# DUF86 domain-containing protein: a minibinder, one question at a time

The target is a DUF86 domain-containing protein from Fusobacteriaceae.

Target sequence: MSRKWKLRVEDALQSIYYIQEDTKNMTYEDFEDNRLVRQAVERNLEIIGEALNRIPDDIQNKYPKIPWREIIGVRNFVIHQYFQVSQDIEWDIITNDLEGLKEGLIEIKNNELEE

Starting binder sequence: EPPSIIQRILRALYRRAEKAYKEGDKPFTASGVRFEPSKAKKAMEVLKKKMEENKDVKDEETTDDTYDEIRDALEKAKQ

Predicted starting complex, target first:
């Protein structure tokens, strides 16, 4: 059981990597104009949201600096589509949240999942 | 605790207008509304006002009309 959510941490880290690689050197306007990149980002945000949602609540509570609810909630929002609002929120996550989430997940991996 | 979805979107738009204001010389787009750089401060003011107006709106109360109202306010601000 605890090993399953270790894989979710790795899934989220991999999806963060894909988003950051796909959007590096982009402006918001480039992102707005690139439907294929937006689709890839949206899929990876869904993966991140699902992965975070499977991390136990007691672990989430130990790392309150990670914006758990904001990231998990965006996954549900992307699935249910307010597409112009989705672009604005997606870009805000990419530029303001992903690096901190990545650092927090690495910290969880090192502190909670070592044997 | 965590900000509502409407607060999240308003902050994203505010951050974008703020960046444009600090950079000072390029048009920007917020929620599909295009602004000349001279209007960035006005956009920020409108968005800050919307944040206060919507501070108690919960995620389940947020509808397409909510987003349309933000867009309409931004359209007026670019005037």
């Amino acid at each position: 059981m605890s090993r399953k959510w270790k894989l979710r941490v790795e899934d989220a880290l991999q999806s963060i990597y894909y988003i950051q690689e796909d959007t590096k050197n982009m402006t918001y306007e480039d992102f707005e104009d690139n439907r294929l990149v937006r689709q890839a980002v949206e899929r990876n945000l869904e993966i991140i949201g699902e992965a975070l949602n499977r991390i136990p609540d007691d672990i989430q509570n130990k790392y309150p600096k990670i914006p758990w609810r904001e990231i998990i909630g965006v996954r549900n929002f992307v699935i249910h589509q307010y597409f112009q609002v989705s672009q604005d929120i997606e870009w805000d996550i990419i530029t303001n949240d992903l690096e901190g989430l990545k650092e927090g997940l690495i910290e969880i991996k090192n502190n909670e999942l070592e044997e | 605790e965590p900000p509502s979805i409407i607060q999240r979107i308003l902050r994203a738009l505010y951050r974008r207008a703020e960046k444009a204001y600090k950079e000072g010389d390029k048009p920007f787009t917020a929620s599909g509304v295009r602004f000349e750089p001279s209007k960035a401060k006005k956009a920020m003011e409108v968005l800050k006002k919307k944040m206060e107006e919507n501070k108690d709106v919960k995620d389940e109360e947020t509808t397409d009309d909510t987003y349309d109202e933000i867009r309409d306010a931004l359209e007026k601000a670019k005037q």

Every structure and every effect on binding described here comes from a prediction model, not from a laboratory test.

## R15I with Y67L

What happens if R15, a charged residue on the binder's helix 1, becomes isoleucine, while Y67 on helix 3 becomes leucine? The pair is predicted to be damaging, so the starting design remains the working design. Before the change, R15 forms a salt bridge with the target's D92 and rests against its N96, while Y67 lies against the target's Y82 and V85. Afterwards the model cannot place either new side chain reliably. Isoleucine has no charge to offer D92, which may be part of the problem, but with two mutations made together the loss cannot be divided between them.

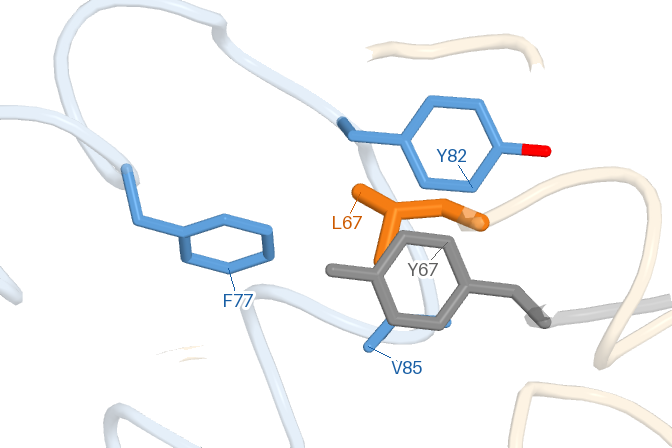
Close-up of Y67L with the target's F77, Y82 and V85; the old side chain is gray, the new one orange and the target's residues blue. The close-ups each come from a single predicted structure, whose polar contacts are dashed; the text counts only contacts that most of the models share.

## P3K

P3 sits in the loop that leads into helix 1. Does a long, positively charged lysine do better there than a compact proline? It makes almost no difference: predicted affinity is about the same, and the working design is kept. P3 touches the target's E70, whereas K3 finds no lasting partner, and the binder's Y67 also loses its contact with the target's Y82. A positive charge near an acidic residue sounds promising, yet here no stable pairing appears, which may be why nothing is gained.

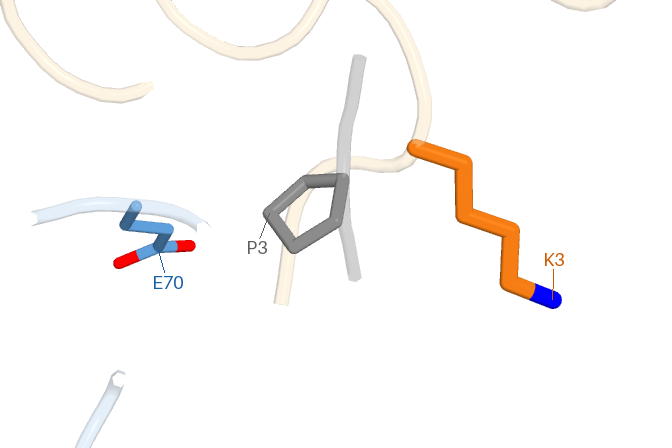
Close-up of P3K with the target's E70.

## D64G

Suppose D64, on the binder's helix 3, is cut back to glycine, leaving no side chain at all. How much does the design suffer? Hardly at all by the score, which puts the variant level with the working design; the latter stays in place. D64 lies against the target's Y82, and G64 makes no dependable contact. The likely inference is that this aspartate's side chain contributes little to predicted binding.

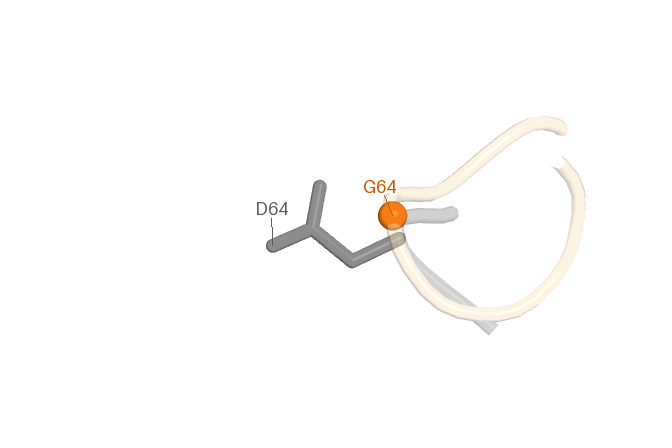
Close-up of D64G, with the old binder laid onto the new pose; no target residue is close enough to be drawn.

## A12H with L13R

Now consider two neighbours on helix 1. Can the small A12 become histidine and the greasy L13 become arginine at the same time? This variant is a poorer predicted binder, and neither mutation is carried forward. A12 sits against the target's D92 and L13 against its D88. Both of those target residues are acidic, so a basic side chain might seem welcome, but the model gives no trustworthy placement for H12 or R13. One possible reason is size, since H12 is much bulkier than alanine. The double change does not show which mutation matters more.

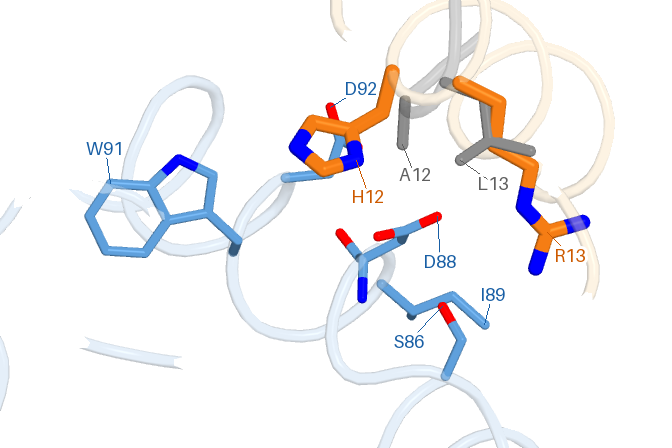
Close-up of A12H and L13R with the target's S86, D88, I89, W91 and D92.

## I5F with R8G

What if helix 1 gains an aromatic ring at position 5 and loses its arginine at position 8? The combination is predicted to bind worse, and the working design is unchanged. I5 rests on the target's F77; R8 touches the target's E70 and also hydrogen-bonds to that residue's backbone. Neither F5 nor G8 is placed with confidence. Glycine has no side chain with which to replace the arginine's contacts, a plausible contributor, though the effect of F5 cannot be separated from it.

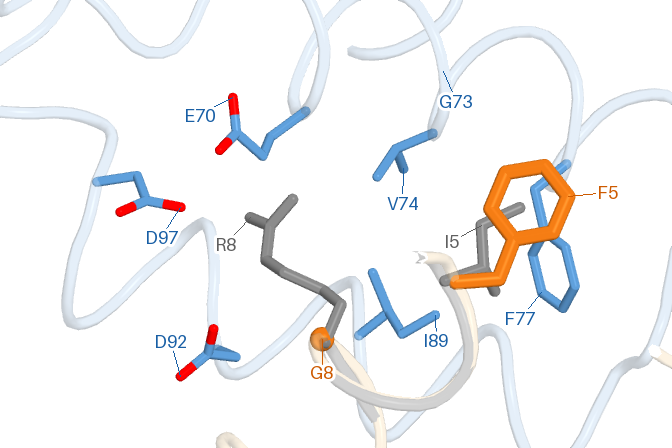
Close-up of R8G and I5F, with the variant laid onto the earlier design's pose, showing the target's E70, G73, V74, F77, I89, D92 and D97.

## P2R

Would the loop at the start of the binder benefit from an arginine in place of P2? No: the variant is inferior by the score, and P2 stays. This mutation stands alone, so the result belongs to it. The proline lies against the target's R69, while the model is unsure where R2 goes. Two positive charges close together tend to repel, which probably makes arginine an awkward neighbour for R69.

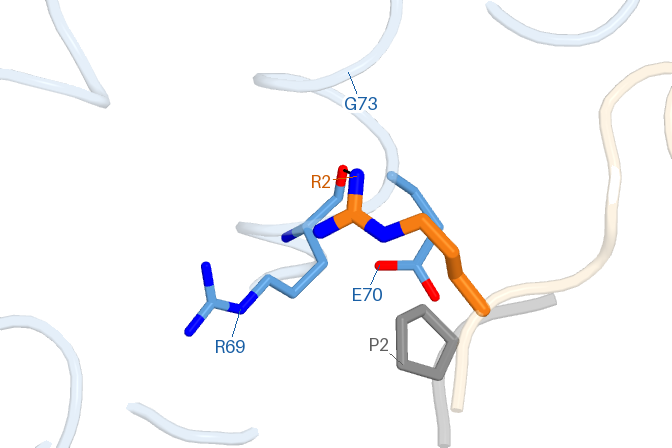
Close-up of P2R with the target's R69, E70 and G73.

## D64S

Position 64 on helix 3 comes up again. If the aspartate becomes a small, uncharged serine, does anything change? The variant is predicted to be tolerated, neither clearly ahead nor behind, and the working design does not move. D64 rests against the target's Y82, and S64 keeps only a faint touch on the same tyrosine. Together with the glycine result, this suggests that neither the charge nor the size of the side chain matters much here.

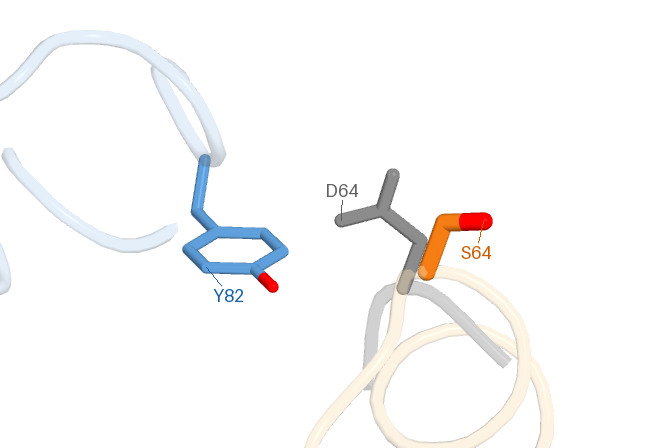
Close-up of D64S with the target's Y82.

## A12E

A12 has already been changed alongside a neighbour. What does a mutation at this helix 1 position do by itself, when the replacement is glutamate? Predicted affinity is lower, and the alanine is retained. A12 makes a close contact with the target's D92, but E12 has no reliable placement. Glutamate is both larger than alanine and negatively charged, so crowding or repulsion from D92 could explain the drop.

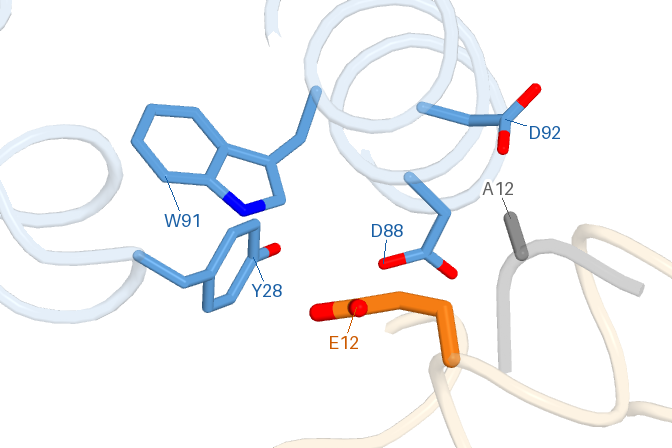
Close-up of A12E with the target's Y28, D88, W91 and D92.

## R8E with F28L

What if the charge of R8 on helix 1 is reversed, while F28 on the binder's first strand is trimmed to leucine? The pair is predicted to be damaging, and the working design holds. R8 touches the target's E70 and hydrogen-bonds to its backbone; F28 has only a light contact with the target's E29. Neither replacement is placed dependably. A glutamate near the acidic E70 is likely to be unwelcome, but the accompanying F28L means the loss cannot be charged to R8E alone.

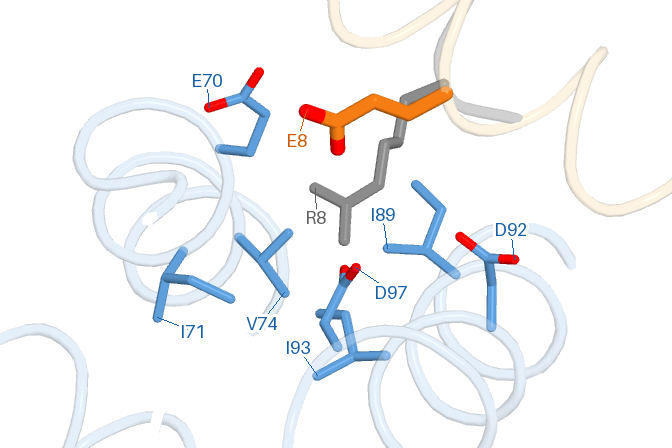
Close-up of R8E, with the variant laid onto the earlier design's pose, showing the target's E70, I71, V74, I89, D92, I93 and D97.

## L13I with F28Y

These swaps look gentle: L13 on helix 1 becomes isoleucine, a side chain of the same size, and F28 on strand 1 gains a hydroxyl as tyrosine. Is the design indifferent to them? It is not; the variant is a poorer predicted binder, and both original residues remain. L13 rests against the target's D88, and F28 brushes the target's E29. The model does not settle on a position for either new side chain. The contacts offer no clear explanation, and the two mutations cannot be told apart.

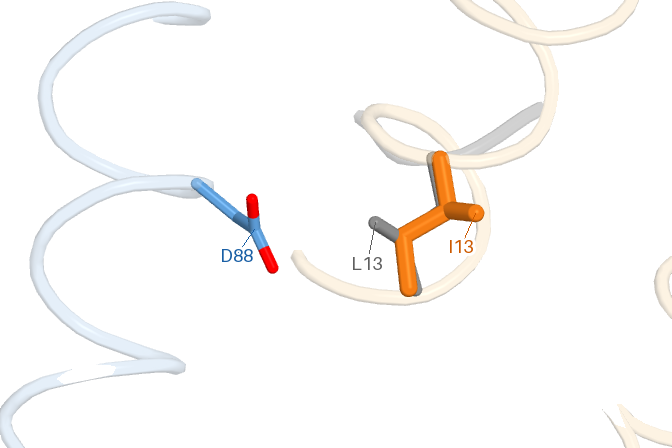
Close-up of L13I, with the variant laid onto the earlier design's pose, showing the target's D88.

## I9Y

I9 lies on helix 1. What does a tyrosine, larger and aromatic with a polar hydroxyl, do in its place? It is predicted to bind far better, and the mutation is carried forward: the working design now has Y9. The isoleucine rests against the target's V85 and I89. The tyrosine keeps both contacts and adds one with the target's D88. A plausible reading is that the bigger side chain covers more of the target without giving up the greasy contacts already there.

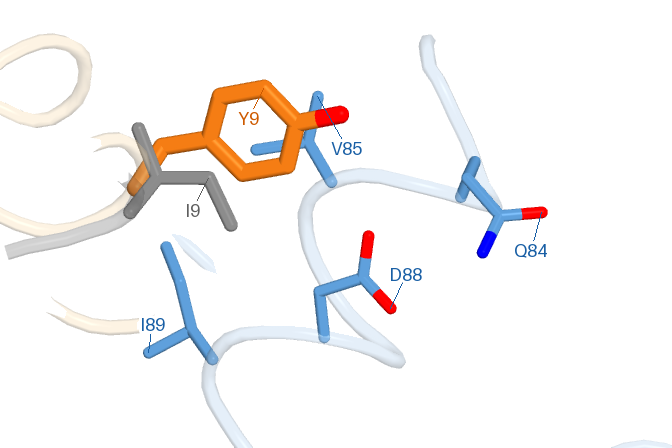
Close-up of I9Y with the target's Q84, V85, D88 and I89.

## T63D

With Y9 in place, what comes of turning T63, in the loop before helix 3, into a negatively charged aspartate? Very little: the variant scores about level with the working design, which is kept. Neither T63 nor D63 has a lasting contact with the target. A residue that does not meet the target has little direct way to alter binding, which fits the flat result.

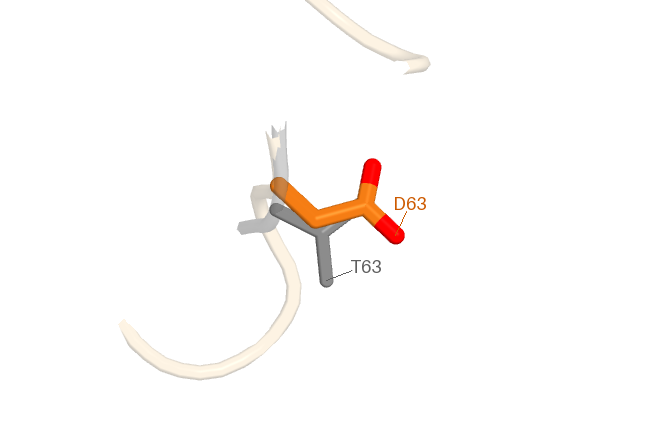
Close-up of T63D; no target residue is close enough to be drawn.

## E1W

Can the binder's very first residue, E1, do more as a large aromatic tryptophan? By the score, the change is neutral, and E1 is retained. The glutamate has a slight contact with the target's R69, which the tryptophan does not keep. Elsewhere, the binder's R11 gains a salt bridge with the target's D92. Even so, predicted affinity hardly shifts, perhaps because the contact given up was so weak.

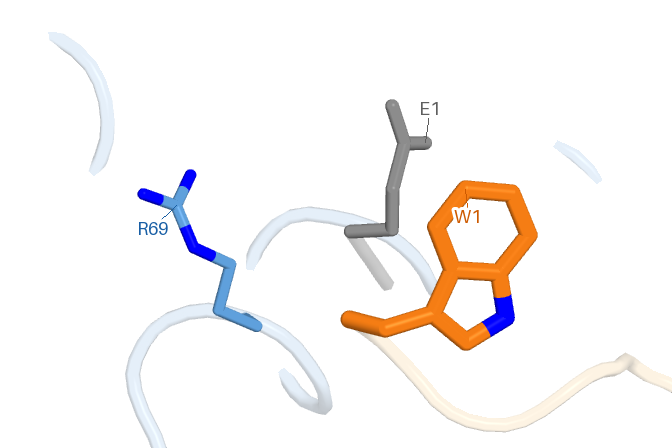
Close-up of E1W with the target's R69.

## P3I with S4T

Back to the loop before helix 1. What if P3 becomes isoleucine, greasy rather than charged, and S4 becomes the slightly larger threonine? The variant is far superior by the score, and both mutations enter the working design. P3 touches the target's E70; I3 turns instead to the target's F77. S4 has no lasting contact, while T4 lightly meets F77 as well. A greasy side chain suits an aromatic partner, which may help, but the two changes arrive together and the gain belongs to the pair.

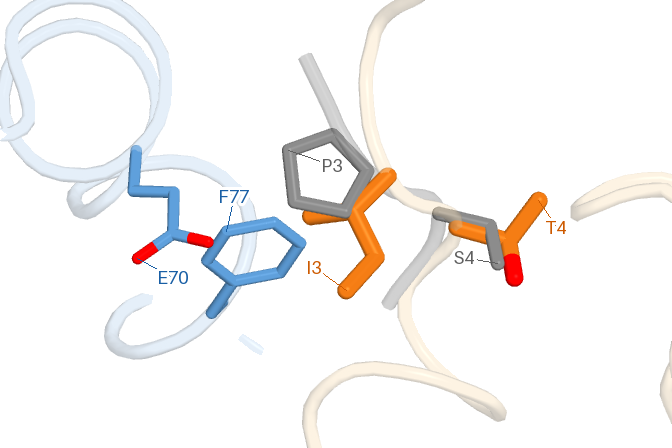
Close-up of P3I and S4T with the target's E70 and F77.

## K19Y

Tyrosine serves well at position 9. Does it also serve at position 19, further along helix 1, in place of lysine? Here the mutation is predicted to be severely damaging, and K19 stays. Neither K19 nor Y19 has a lasting contact with the target, so nothing at the site itself explains the fall. Other contacts do disappear: the binder's I5 no longer meets the target's H80, and A12 no longer meets the target's I89. The harm may be indirect, but how it arises is unclear.

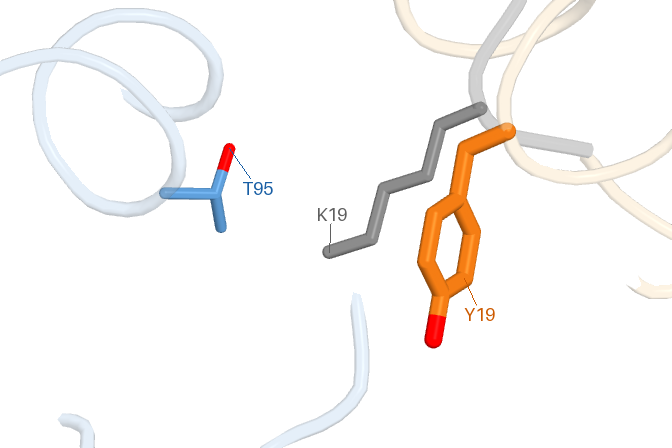
Close-up of K19Y with the target's T95.

## R16I

R16 is another charged residue on helix 1. Can a greasy isoleucine stand in for it? Predicted affinity is much lower, and the arginine is kept. R16 forms a salt bridge with the target's D88, hydrogen-bonds to that residue's backbone, and rests against the target's Y28. I16 still touches D88 and gains the target's W91. Elsewhere, the binder's R15 gains a contact with the target's D92 and Y67 a hydrogen bond to the target's Q81, while I5 loses H80. These gains do not make up the difference, probably because isoleucine cannot replace the charge pairing with D88.

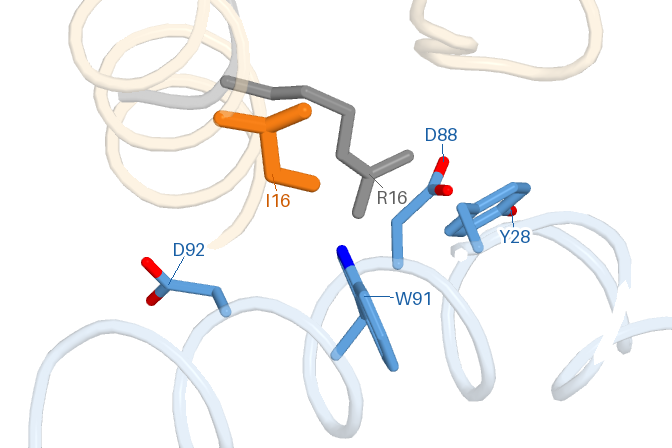
Close-up of R16I with the target's Y28, D88, W91 and D92.

## L13K with Y67D

What if L13 on helix 1 becomes lysine and the aromatic Y67 on helix 3 becomes aspartate? The pair is predicted to bind far worse, and the working design stands. L13 rests against the target's D88, while Y67 lies against the target's H80, Y82 and V85. The model finds no reliable position for K13 or D67. Aspartate is small and charged, a poor substitute for an aromatic ring among these neighbours, though K13 may carry part of the blame.

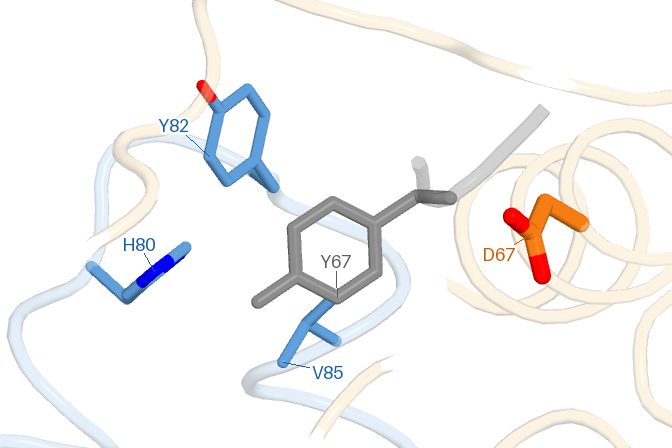
Close-up of Y67D, with the variant laid onto the earlier design's pose, showing the target's H80, Y82 and V85.

## The best design

The best design overall is the working design as it now stands. It differs from the start by P3I, S4T and I9Y, and its predicted affinity is far higher.

Final binder sequence: EPITIIQRYLRALYRRAEKAYKEGDKPFTASGVRFEPSKAKKAMEVLKKKMEENKDVKDEETTDDTYDEIRDALEKAKQ

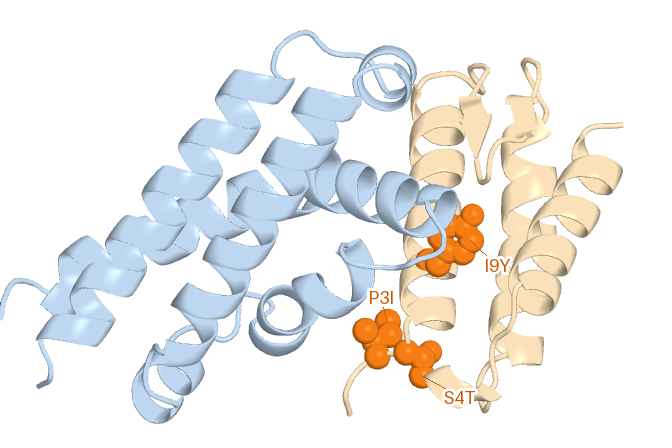
The whole final complex, with the target pale blue, the binder pale orange, and the side chains that differ from the start shown as orange spheres.

## What this target wants from a binder

The predictions favor a helix 1 that mixes greasy, aromatic and positively charged side chains. Position 9 gives the clearest lesson, because I9Y is tested alone: a tyrosine there meets the target's V85, D88 and I89, and in the final model it also hydrogen-bonds to D88. Just before the helix, I3 with T4 is favored near the target's F77. Lysine at position 3 brings no gain, and the separate shares of I3 and T4 remain unknown.

The target's acidic residues call for arginines. R16 has the firmest support, since replacing it alone is costly; it pairs with the target's D88. In the final model, R8 and R15 both form salt bridges with the target's D92 and D97. Losing either arginine accompanies a worse prediction, but always alongside a second mutation.

Position 12 favors a small alanine: glutamate alone is worse, and histidine is worse in company with L13R. Leucine at 13 and tyrosine at 67 also look worth keeping. Every replacement tried at either position ranks lower, although each comes with a partner, so the evidence is suggestive rather than clean.

As for what to avoid, the predictions speak against arginine at position 2, near the target's R69, and against tyrosine at position 19, even though that residue does not touch the target. Positions 1, 63 and 64 tolerate the changes tried, so they offer freedom but, so far, no predicted gain.